Biochemist: The target is a type II toxin-antitoxin system RelE/ParE family toxin from an unclassified Erythrobacter.

Target sequence: MRLVVRPSVRRDLALIWTDTANRWGIDQADAYVAAINARFGGIADFPSSYPEYRSKRAAFRKAASGEHLIFYVVTADRVEVVRVLHNRMDVDEMLG

Starting nanobody, numbered sequentially along the chain: EVQLVESGGGLVQAGGSLRLSCVASGIITDDNFMAWYRQPPGNERDWVATIFDRKTYYADSVKGRFTVSRDNAKNTLYLQMNSLEPEDTATYYCWDVDRDIWGQGTLVTVSS

Computed backbone of the complex, before any changes:
């Protein structure tokens, strides 16, 4: 299935990369973000294999990668990645 | 459409200082995620510094020498570069991560 990322995901990944690079170095940051991007491939291939998550405003699915959760929605012909959030964040507030 | 314009680059001797500016044509606030990157001649763009929510982050190669800041009243991002070394020679780019826009770049040449 075709996968699209929303602009908010660019910011999420840039922050994850920057924080990881600052703590553990650039090589670790590259590997960590590469793992998240690889999970996007798995989501595109099997969009219904991950748990549902219902916020106040919409229903999502979530897939884990490391300490982060990938939130996405499935439409008739595509998967949209909406956010990538740390698993300790208040997800209802961040998903809005 | 927001645009970013870098300035302040030039030729400077090793040990010198420069301050780069990145002026945005739209409003920027503390909540904007912005970064400086640089591209040495013949190489890929490398991360230099990031500012977000008043927090700052630096590549190891520039820590203690470079300072990123912004003046929201002027819609301007700054990079203060001290103790410059020839290895700092590069085109410096400002990136507004939220809008996914880059400036045109400003060349910094550090002579020995």
């Amino acid at each position: 299935m075709r996968l699209v990322v929303r602009p908010s995901v660019r910011r999420d990944l840039a922050l994850i990369w920057t924080d990881t690079a600052n703590r553990w170095g650039i090589d670790q940051a590259d590997a960590y973000v590469a793992a998240i991007n690889a999970r996007f491939g798995g989501i595109a291939d099997f969009p219904s294999s991950y748990p549902e998550y219902r916020s106040k405003r919409a229903a999502f699915r979530k897939a884990a990668s490391g300490e982060h959760l990938i939130f996405y929605v499935v439409t008739a012909d595509r998967v949209e990645v909406v956010r990538v959030l740390h698993n300790r964040m208040d997800v209802d507030e961040m998903l809005g | 459409e927001v645009q970013l314009v870098e300035s302040g680059g030039g030729l400077v001797q090793a040990g010198g200082s420069l301050r780069l500016s990145c002026v945005a044509s739209g409003i920027i606030t503390d909540d904007n995620f912005m970064a400086w990157y640089r591209q040495p001649p013949g190489n890929e763009r490398d991360w230099v510094a990031t500012i977000f929510d008043r927090k700052t982050y630096y590549a190891d190669s520039v820590k203690g020498r470079f300072t990123v800041s912004r003046d929201n009243a002027k819609n301007t991002l700054y990079l203060q570069m001290n103790s410059l070394e020839p290895e700092d020679t590069a085109t410096y780019y400002c990136w507004d991560v939220d809008r996914d826009i880059w400036g045109q770049g400003t060349l910094v040449t550090v002579s020995s």

Every structure and effect on binding discussed here comes from computation rather than experiment.

What does D100L do in the nanobody's CDR3?

Structural biologist: The predicted effect is negative. D100 forms a salt bridge with target R10, which leucine cannot do, and the variant cannot be placed reliably on the toxin.

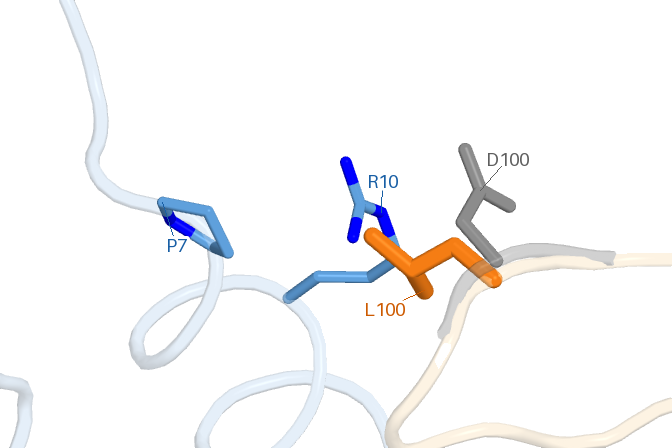
D100L overlaid on the starting pose near target P7 and R10, with the old side chain gray, the new one orange and target residues blue. Throughout, dashed lines are the polar contacts of just the one model drawn; the text counts only contacts that most of the models share.

Biochemist: And V97Q, in the same loop?

Structural biologist: It comes out behind in the prediction. V97 only grazes target R10, R11 and A14. Glutamine leaves the pose uncertain, perhaps because a polar amide suits that spot poorly.

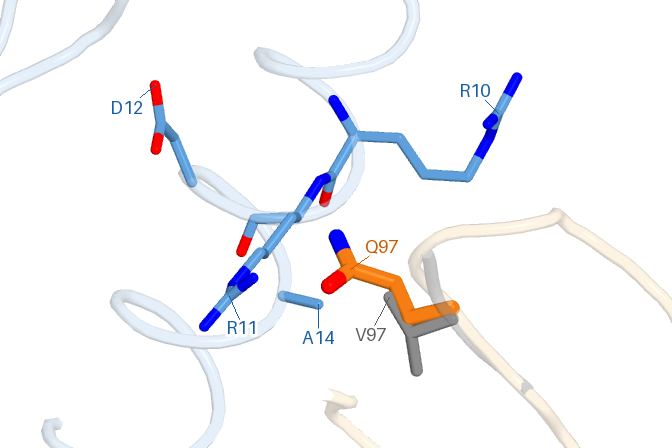
V97Q overlaid on the starting pose near target R10, R11 and A14.

Biochemist: What about V97W?

Structural biologist: The calculation disfavors it too, with no dependable pose. Tryptophan's double ring may be too bulky for the space valine occupies.

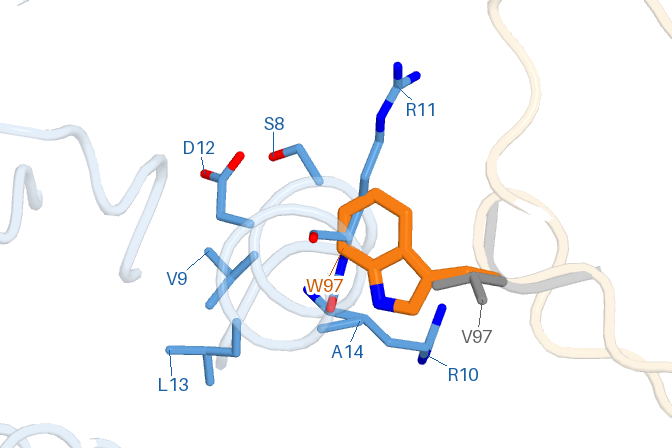
V97W overlaid on the starting pose near target R10, R11 and A14.

Biochemist: How does F33W/F52S/D98N fare?

Structural biologist: It is predicted to be harmful. In the baseline, F33 in CDR1 rests against target A14 and L15, F52 in CDR2 meets R11 and L15, and D98 pairs with R11. The variant's placement is unresolved, and the effects of adding bulk, deleting a ring and removing a charge cannot be separated.

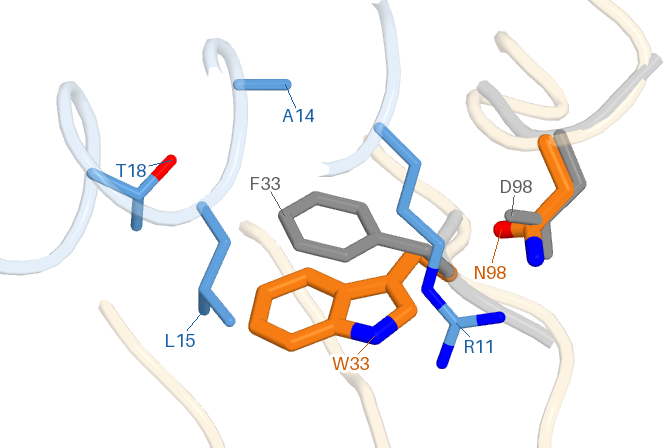
F33W and D98N overlaid on the starting pose near target R11, A14 and L15.

Biochemist: What happens with N32T/F33L/F52H?

Structural biologist: It comes out far ahead in the prediction and becomes the baseline. H52 keeps the contact with target L15 and now hydrogen-bonds to R11. L33 holds L15 but gives up A14, while position 32 has no steady partner before or after.

Elsewhere, the binder's W47 reaches target N22, Y57 reaches D19, and the Y58 backbone hydrogen-bonds to N22, although D100 loses its salt bridge to R10. Histidine may suit this mixed polar and greasy patch, but no single substitution can take the credit.

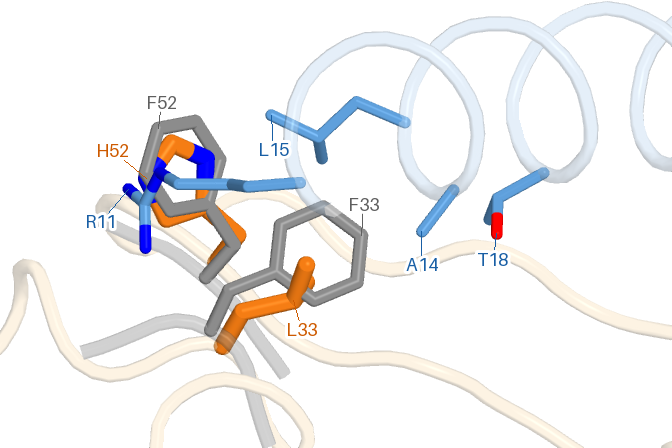
F33L and F52H beside target R11, A14 and L15.

Biochemist: From there, what about H52N/V97L/D100Q?

Structural biologist: The predicted effect is strongly negative. The substitutions replace H52, which bonds to target R11, along with V97 and D100, which both contact R10. No credible pose emerges to show which matters most.

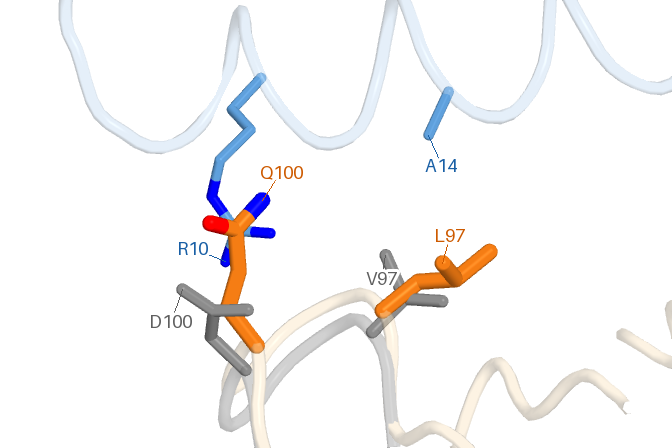
V97L and D100Q overlaid on the baseline pose near target R10 and A14.

Biochemist: And D31Q/L33E/D98W?

Structural biologist: It is heavily disfavored by the calculation, with no settled placement. Both aspartates form salt bridges with target R11 in the baseline, and L33 lies against L15. Removing those acids while putting a charge beside a leucine plausibly mismatches both patches.

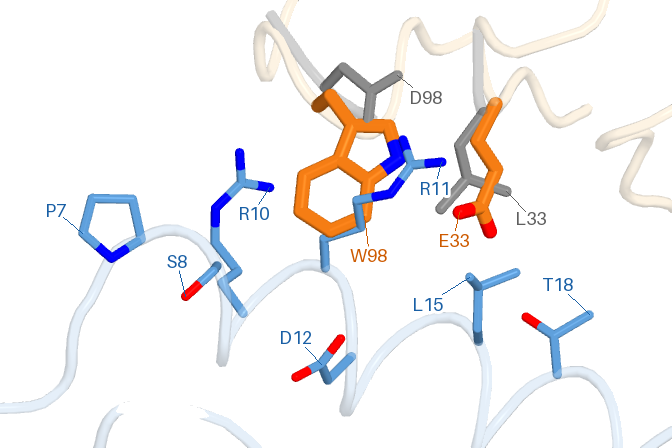
L33E and D98W overlaid on the baseline pose near target R10, R11 and L15.

Biochemist: What does V97F do?

Structural biologist: It is predicted to be helpful and is carried into the baseline. Backbone hydrogen bonds from binder positions 97 and 98 to target R10 disappear, but the ring nestles against R10, R11 and A14. A flat, nonpolar ring probably suits the arginines' hydrocarbon stems, with less bulk than tryptophan, though tryptophan and glutamine were tested in the starting design.

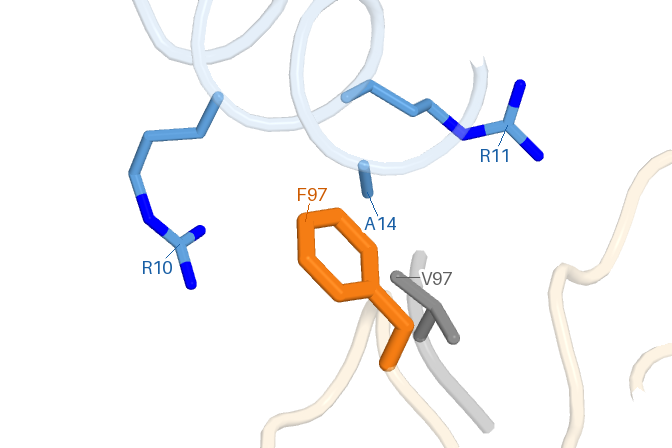
V97F beside target R10, R11 and A14.

Biochemist: How about T32R/Y57L/D98E?

Structural biologist: It falls far behind in the prediction, and its pose is unreliable. In the baseline, T32 brushes target R11, D98 pairs with it, and Y57 in CDR2 covers T18, D19 and N22. Charge repulsion near R11, a longer acid or the missing ring could each contribute.

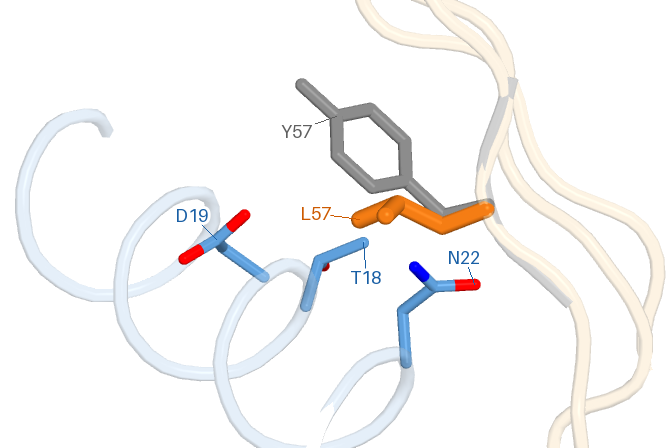
Y57L overlaid on the baseline pose near target T18, D19 and N22.

Biochemist: And T32E/Y57S/D98F, at the same positions?

Structural biologist: The calculation strongly disfavors it and gives no clear pose. Serine is too small to cover what Y57 does, and phenylalanine cannot form a salt bridge with target R11. Any benefit from the acid at 32 evidently falls short.

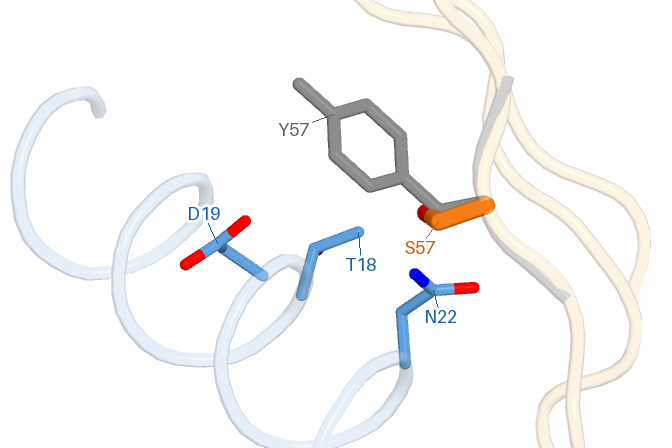
Y57S overlaid on the baseline pose near target T18, D19 and N22.

Biochemist: What about T50Q in CDR2?

Structural biologist: This is predicted to be very harmful. The compact T50 sits against target T18. With glutamine the complex is poorly defined, which suggests there is little room for a longer side chain.

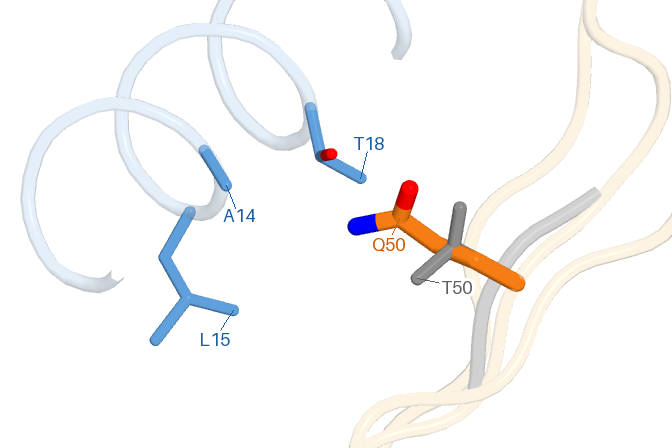
T50Q overlaid on the baseline pose near target A14, L15 and T18.

Biochemist: What does Y58P do?

Structural biologist: The predicted effect is about neutral, so the baseline keeps tyrosine. The backbone hydrogen bond to target N22 survives, presumably through the carbonyl, which proline retains. Binder T50 gains a hydrogen bond to T18, while W47 loses touch with T18 and K63 no longer leans on N22.

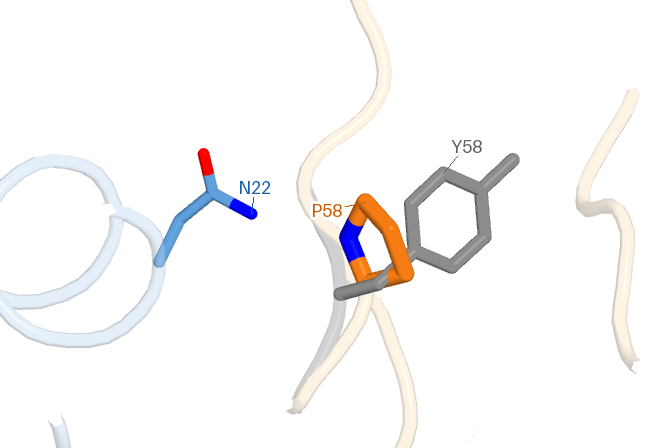
Y58P beside target N22.

Biochemist: And D31E/Y57S/F97I?

Structural biologist: It comes out well behind in the prediction. E31 keeps the backbone hydrogen bond to target R11 but not the salt bridge. S57 retains N22 while losing T18 and D19. I97 touches A14 and bonds to R10 through its backbone, without the ring's packing against the arginines.

Binder D100 gains contact with R10, but W47 and K63 lose their packing against N22. Thinner coverage of the helix is a plausible cause.

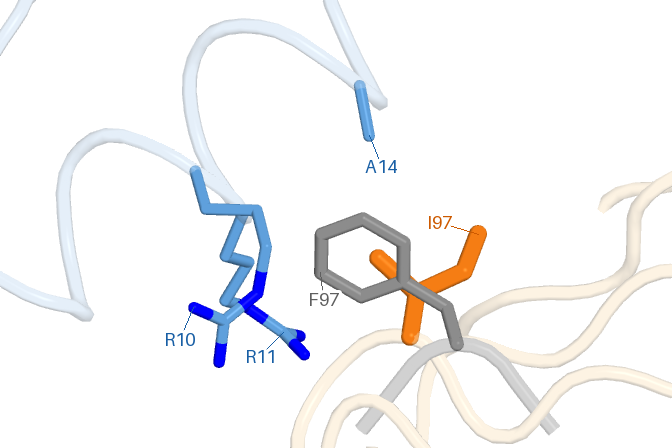
F97I beside target R10, R11 and A14.

Biochemist: What does Y57L do alone?

Structural biologist: The predicted effect is sharply negative, with no trustworthy pose. Leucine apparently cannot replace tyrosine's broad, polar-tipped ring across target T18, D19 and N22. This substitution could by itself account for the T32R/Y57L/D98E result.

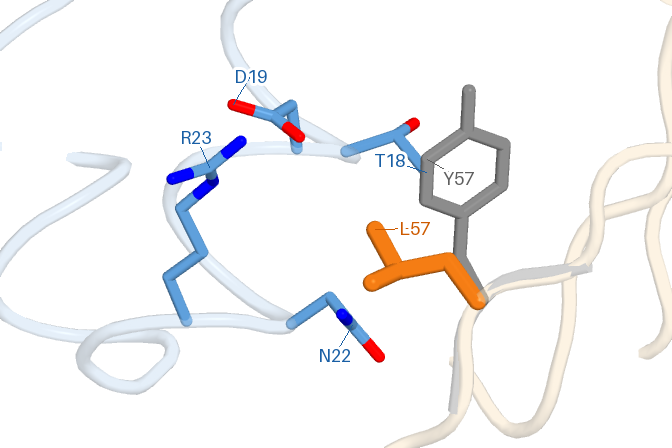
Y57L alone, overlaid on the baseline pose near target T18, D19 and N22.

Biochemist: And D31E alone?

Structural biologist: It is predicted to be harmless, with no real gain, so D31 stays. The salt bridge to target R11 goes and the backbone hydrogen bond remains. That points to Y57S, F97I or their combination with it as the trouble in the earlier triple variant.

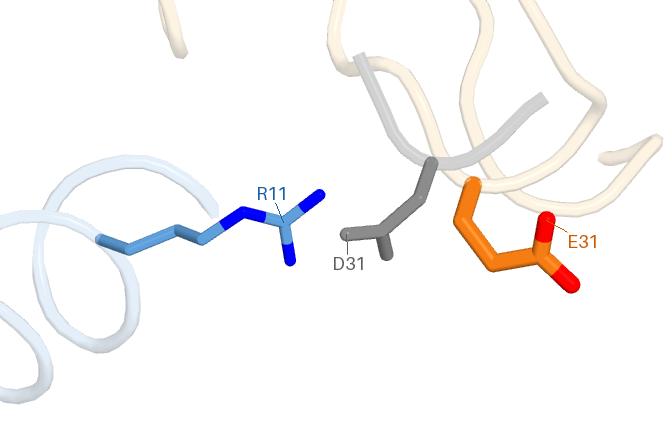
D31E beside target R11.

Biochemist: What about T32D/L33F/H52F?

Structural biologist: It is strongly disfavored by the calculation, and its placement is uncertain. L33 and H52 both contact target R11 and L15, and phenylalanine cannot supply histidine's hydrogen bond. The starting design does have a pose with both phenylalanines, however, so T32D or the presence of F97 may also matter.

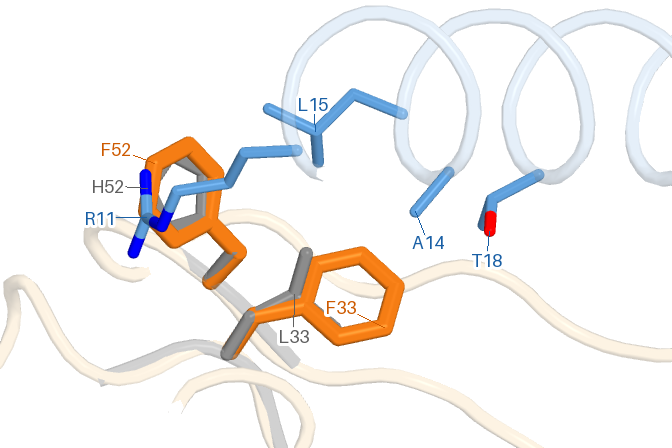
L33F and H52F overlaid on the baseline pose near target R11, A14 and L15.

Biochemist: Which design is best overall?

Structural biologist: The one carrying N32T/F33L/F52H/V97F. It comes out far ahead of the start in the prediction, though its modelled interface is only moderately confident.

Final sequence: EVQLVESGGGLVQAGGSLRLSCVASGIITDDTLMAWYRQPPGNERDWVATIHDRKTYYADSVKGRFTVSRDNAKNTLYLQMNSLEPEDTATYYCWDFDRDIWGQGTLVTVSS

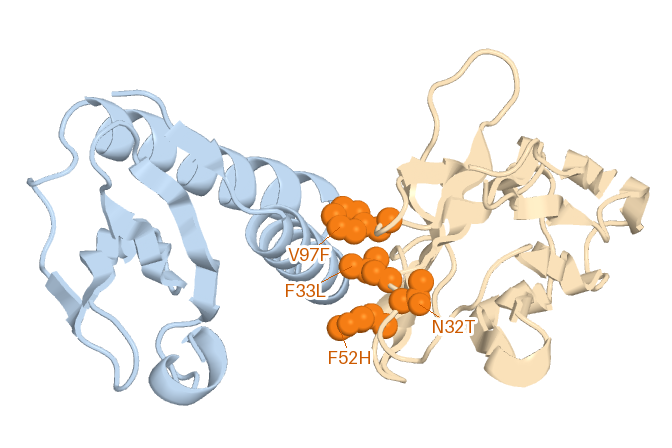
The final complex, with the target pale blue, the binder pale orange and side chains that differ from the start shown as orange spheres.

Biochemist: So what does this target want from a binder?

Structural biologist: The predictions favor covering the helical face from target R10 to N22. Around R11, they favor an acid at binder position 98 and a hydrogen-bonding histidine at 52, with leucine at 33 against L15, although these are never tested singly. Phenylalanine at 97, against R10, R11 and A14, helps on its own.

Farther along, the predictions favor a compact threonine at 50 against target T18 and tyrosine at 57 across T18, D19 and N22. The framework contributes too: W47, never varied, spans W17, T18, A21, N22 and I26, and K63 bonds to the N22 backbone. Positions 31 and 58 bond through their backbones and tolerate glutamate and proline, respectively.

The calculations argue against glutamine at 50, losing the ring at 57 and, at least in the starting design, glutamine or tryptophan at 97 and leucine at 100.